# Side-chain swaps in a minibinder against a cupin protein

The target is a quercetin dioxygenase-like cupin family protein.

Target sequence: MVDLEAQTQTHLEKASTAEHGRSAELVVQDGPLRQSVLALAEGAELSEHDAPPAASILVLRGAIDVVAESGTTVLETGMLAEIPHERHSVKAEVDSVFLLTAVTDI

Starting minibinder: QQEEEFSYEEWVFEVFLDQMFEELGMSEEERKALLKKFEGMSPDELWDYMYQWQQEERRRRRQQ

Every structure described here, and every gain, loss or tie, is computed rather than measured.

1. The first variant combines D18E in binder helix 2 with R58K in helix 4. Asp18 touches the target's His20 and Arg22, while Arg58 forms a salt bridge with target Glu25. The pair is computed to be neutral, so the starting design remains the parent. Both replacements keep their charge and contacts, which probably explains the tie.

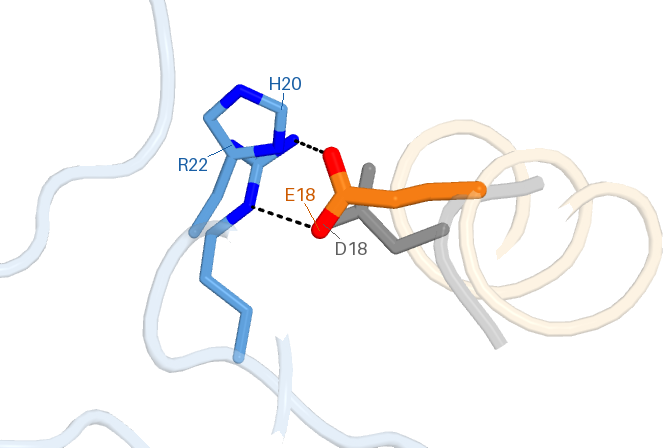
D18E, with the old side chain gray, the new one orange, and target His20 and Arg22 blue. Dashes in these pictures mark polar contacts in a single prediction; some don't hold up in repeat predictions, and the text doesn't count them.

2. E14L and Q19I make helix 2 greasier. Glu14 pairs with target Arg22 and hydrogen-bonds to target Ser47; Gln19 hydrogen-bonds to the target's Ser23 and Ala24 backbone. This variant is computed to be unfavorable, and its placement is uncertain. Neither new side chain can form those polar bonds, a plausible cost.

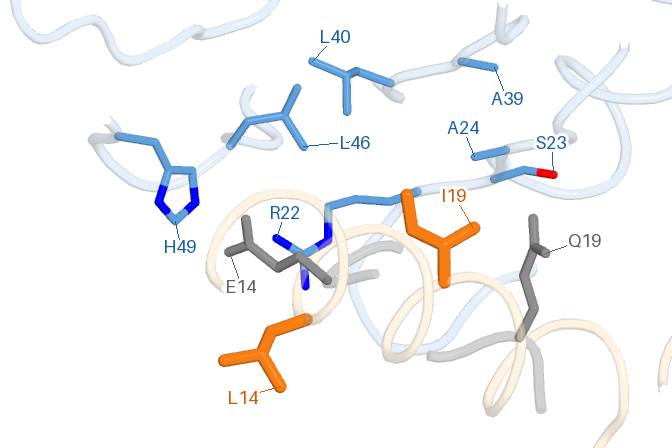
E14L and Q19I overlaid on the parent's pose, near target Arg22, Ser23, Ala24 and Leu46.

3. Next come F6D in helix 1 and Y51W in helix 4. Phe6 has no lasting target contact, and Tyr51 only grazes target Leu26. The result is computed to be favorable and becomes the parent. Asp6 meets target His49 and pairs with target Arg87, while Trp51 covers the target's Leu26, Val27 and Gln29. The added salt bridge, the broader ring or both could be responsible.

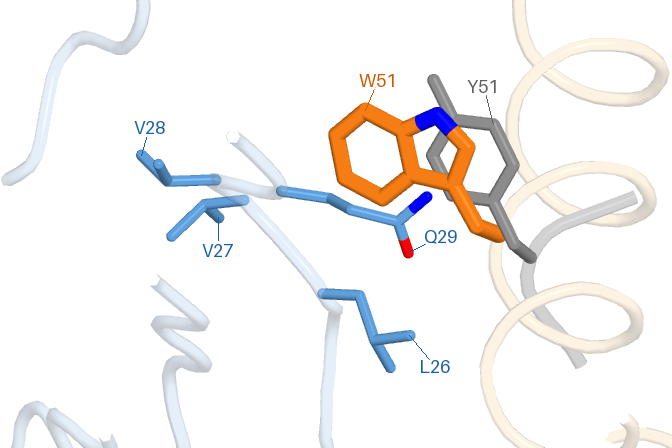
Y51W beside target Leu26 through Gln29.

4. Q19M and Q54R replace glutamines in helices 2 and 4 that hydrogen-bond to the target backbone at Ala24 and Leu26, respectively. Together they are computed to be unfavorable. No reliable arrangement emerges, though disturbing those bonds to the target strand may be the problem.

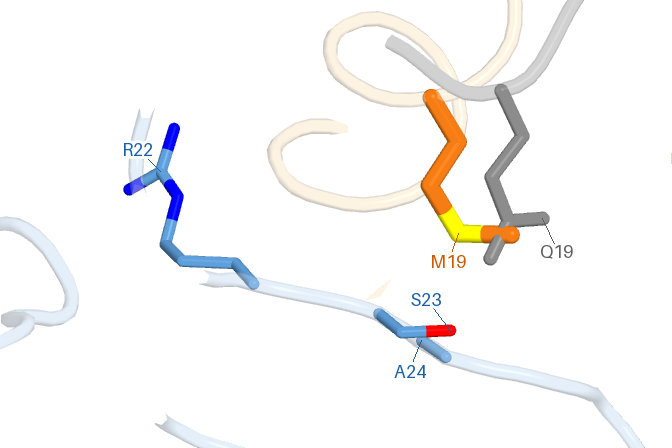
Q19M near target Arg22, Ser23 and Ala24.

5. F16M alters a helix 2 residue with no consistent target partner. The swap is computed to be unfavorable on this parent. The binder's position is unresolved, and contacts offer no explanation.

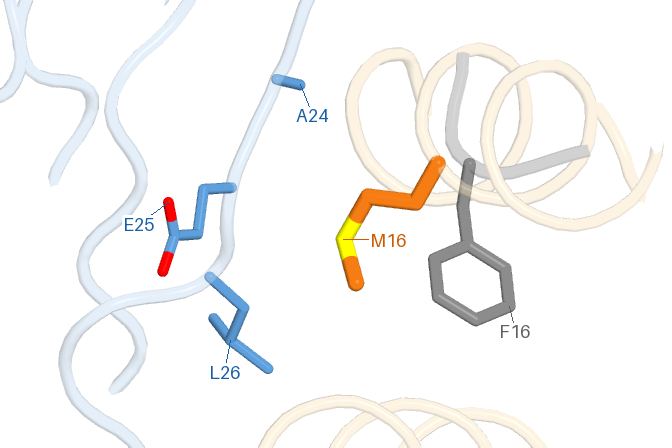
F16M near target Ala24, Glu25 and Leu26.

6. W11V shrinks a helix 2 tryptophan that touches the target's Leu46, His49, His88, Val90 and Leu100 and bonds to its Ser47 backbone. Computed to be favorable, the swap joins the parent. Val11 retains only target Leu46 and His49, so added contact cannot explain the gain. Perhaps a compact side chain lets the helix settle more comfortably.

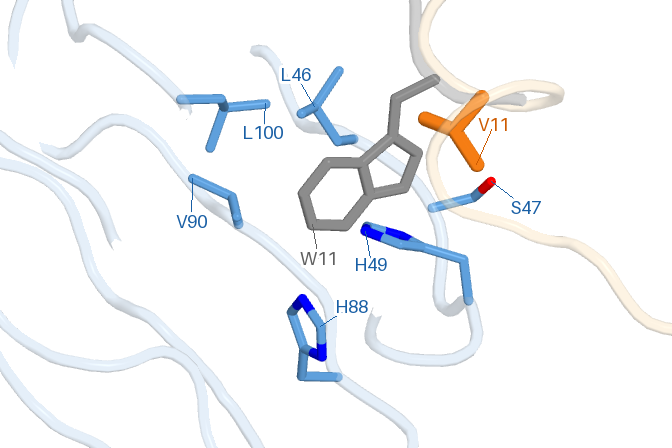
W11V among target Leu46, His49, His88, Val90 and Leu100.

7. W51A and R58F both fall in helix 4. Trp51 lies across target Leu26 through Gln29, and Arg58 engages the target's Glu25 and Leu26 backbone. The combination is computed to be strongly unfavorable, with no dependable model of the complex. Removing a broad ring and a salt bridge together probably leaves this helix poorly anchored.

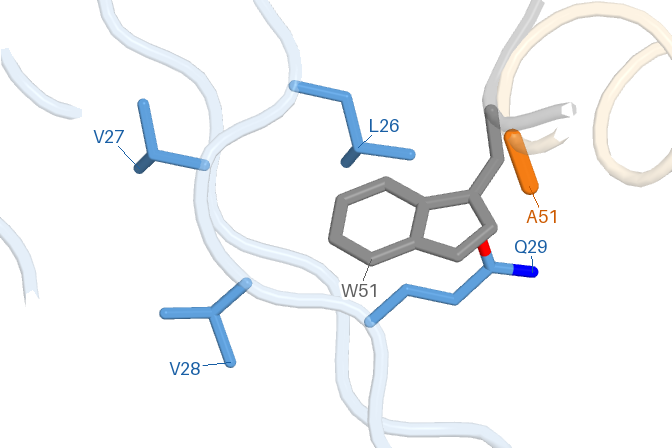
W51A beside target Leu26 through Gln29.

8. V11Q and V12F change neighbors in helix 2. Val11 rests on target Leu46 and His49, while Val12 skims the target's Leu26, Ser36, Leu38 and Leu100. The variant is computed to be unfavorable. Gln11 adds a hydrogen bond to target Ser47 and Phe12 packs more extensively, but binder Glu9 and Asp44 lose their salt bridges to target Arg34. The extra bulk may shift the binder.

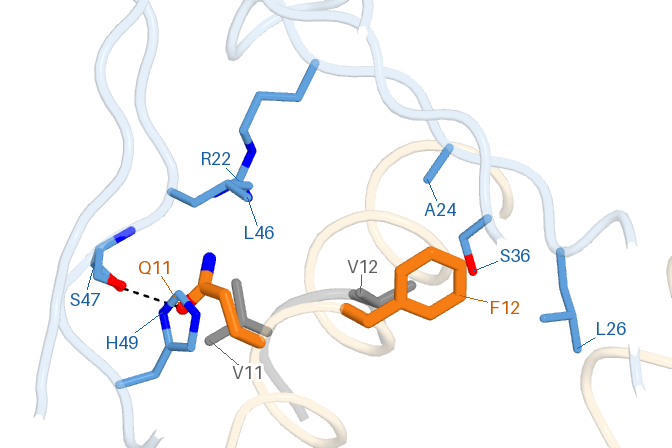
V11Q and V12F with target Ala24, Leu26, Ser36, Leu46, Ser47 and His49.

9. Y8F removes the hydroxyl from a helix 2 ring touching target Pro52 and Ala102, while D44N neutralizes a helix 4 partner of target Arg34. These swaps are computed to be unfavorable. Phe8 gains contacts and Asn44 hydrogen-bonds to target Thr104 and Asp105, but the salt bridges from binder positions 9 and 44 disappear, possibly outweighing those gains.

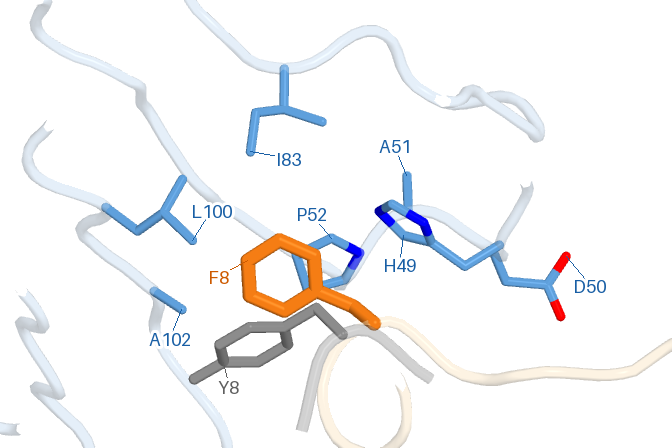
Y8F among target His49, Pro52, Ile83, Leu100 and Ala102.

10. S7R enlarges a loop serine that brushes target His49 and Asp50, and Q54Y replaces the glutamine lying against target Glu25 and Leu26. The effect is computed to be strongly unfavorable. Crowding is conceivable, but without a trustworthy structure the cause stays open.

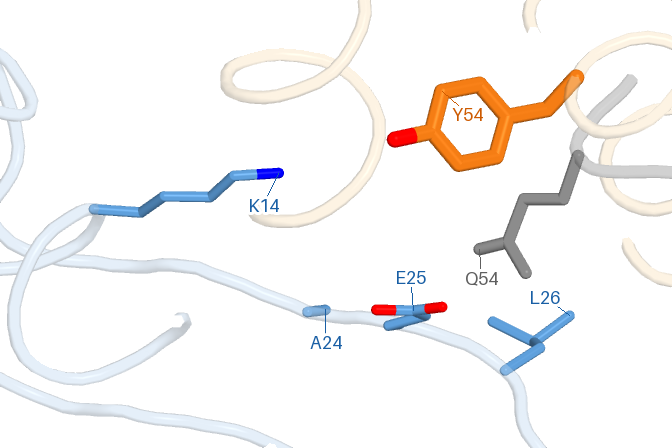
Q54Y overlaid on the parent's pose, near target Lys14, Glu25 and Leu26.

11. E22D shortens a helix 2 residue bonded to the target's Glu19 backbone. Alongside it, W47Y replaces a helix 4 ring contacting target Leu26, Gln29 and Arg34. The pair is computed to be unfavorable. Asp22 keeps its bond but sits near Glu19's negative charge, Tyr47 hydrogen-bonds to target Ser36 instead of Gln29, and binder Glu9 loses its salt bridge. Poorer charge matching may contribute.

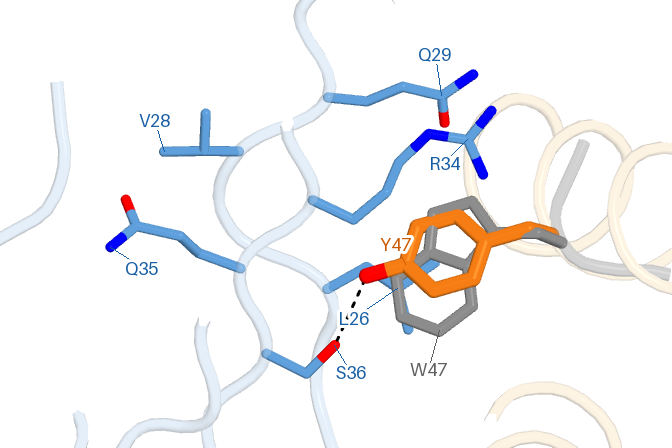
W47Y near target Leu26, Gln29, Arg34 and Ser36.

12. F16M returns, now on the parent carrying Val11, where Phe16 still lacks a regular target partner. It is computed to be neutral and is not kept. Met16 reaches target Ala24 and Leu26 while binder Asp18 stops packing against target His20, perhaps an even trade. A swap's effect can depend on its parent.

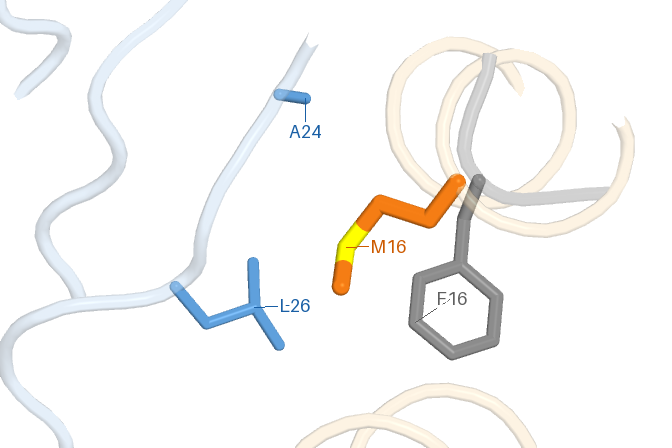
F16M beside target Ala24 and Leu26.

13. In helix 2, E9D shortens a partner of target Arg34, and V11Y enlarges the valine against target Leu46 and His49. This is computed to be unfavorable. Tyr11 recovers much of the former tryptophan's footprint, but Asp9 loses the salt bridge and binder Asp6 lets go of target His49 and Asp50. Short reach at 9 or bulk at 11 could be responsible.

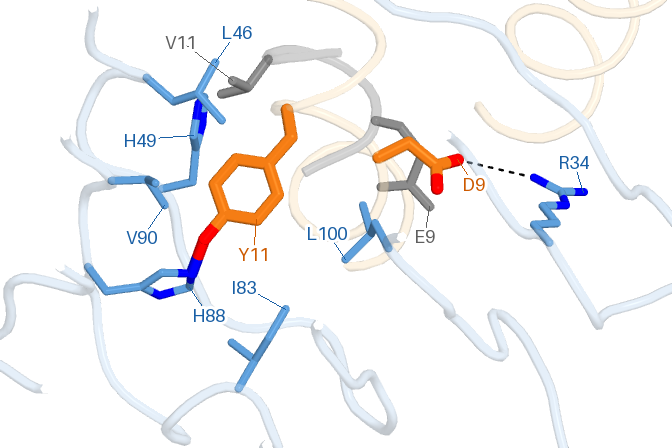
E9D and V11Y with target Arg34, Leu46, His49 and His88.

14. D6K reverses a charge beside target His49 and Asp50, while V15L enlarges a helix 2 residue resting on target Arg22 through Ala24. The outcome is computed to be unfavorable. Lys6 keeps the backbone bond to Asp50 and Leu15 reaches target Leu38 and Leu46, yet both salt bridges to target Arg34 vanish. Leucine may displace the helix, or lysine may suit nearby target Arg87 poorly.

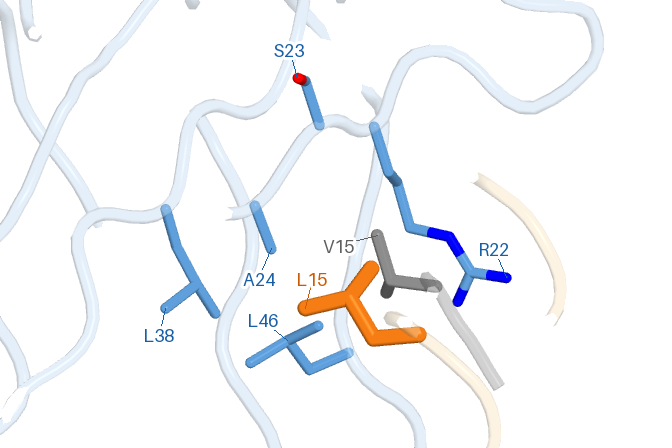
V15L among target Arg22, Ala24, Leu38 and Leu46.

15. E9D and W47Y now appear together, altering two residues that contact target Arg34. They are computed to be unfavorable. Asp9 merely grazes target Thr104, and Tyr47 keeps its packing but lacks the hydrogen bond to target Gln29. Either lost polar link might matter, since neither swap is tested alone.

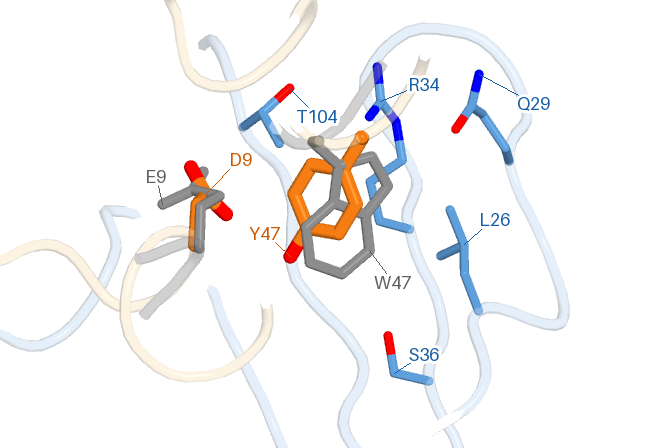
E9D and W47Y near target Leu26, Gln29, Arg34 and Thr104.

16. W47I and W51T replace the helix 4 tryptophans covering target Leu26 through Gln29 and Arg34. The variant is computed to be unfavorable. Ile47 hardly reaches the surface, and Thr51 offers only a hydrogen bond to target Gln29, suggesting that this patch needs broad side chains.

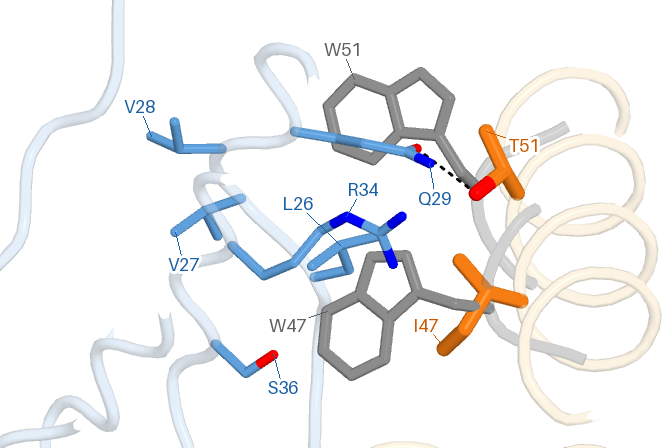
W47I and W51T beside target Leu26 through Gln29 and Arg34.

17. D18E lengthens the helix 2 acid touching target His20 and Arg22, while Q19S shortens its neighbor, bonded to target Ser23 and Ala24. The pair is computed to be strongly favorable and is kept. Glu18 preserves its contacts, and Ser19 still bonds to the Ala24 backbone. Binder Glu14 gains a salt bridge to target Arg22, and binder Phe16 settles onto target Ala24 and Glu25, although helix 4 sheds some contact. A smaller residue at 19 may let helix 2 approach more closely, but neither swap is isolated.

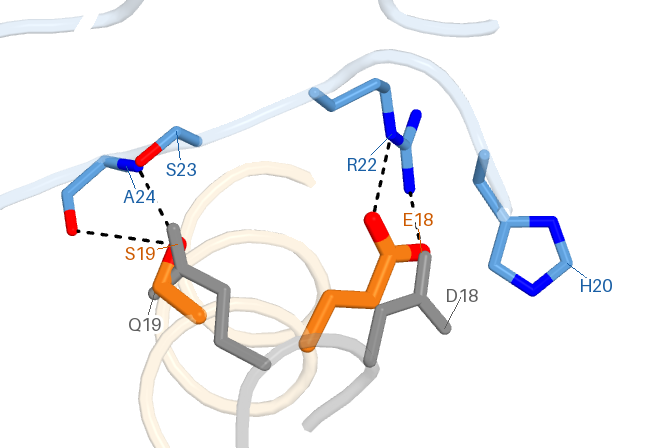
D18E and Q19S with target His20, Arg22, Ser23 and Ala24.

The best design carries F6D, W11V, D18E, Q19S and Y51W, and is computed to be far more favorable than the start.

Final sequence: QQEEEDSYEEVVFEVFLESMFEELGMSEEERKALLKKFEGMSPDELWDYMWQWQQEERRRRRQQ

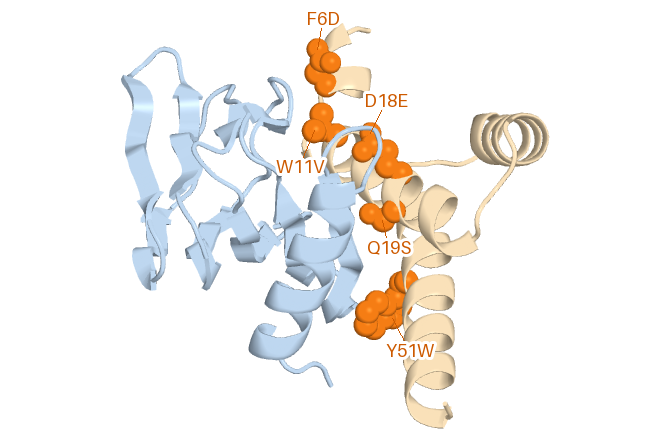
The final complex, with the target pale blue, the binder pale orange and changed side chains as orange spheres.

Against this target, the predictions favor broad aromatic rings on binder helix 4, with Trp47 and Trp51 covering the surface around target Leu26. On helix 2 they favor keeping Tyr8 against target Pro52, compact hydrophobic residues at 11 and 15, and a small hydrogen-bonding residue at 19. Complementary charges complete the interface: binder Asp6 faces target Arg87, Glu14 and Glu18 face target Arg22, Asp44 faces target Arg34, and Arg58 faces target Glu25.

The predictions discourage shrinking those tryptophans, adding bulk at binder positions 11, 12 or 15, making 19 hydrophobic, enlarging Gln54, and leaving target Arg34 without an acidic partner. Most of these warnings come from paired swaps, so each individual position's share remains uncertain.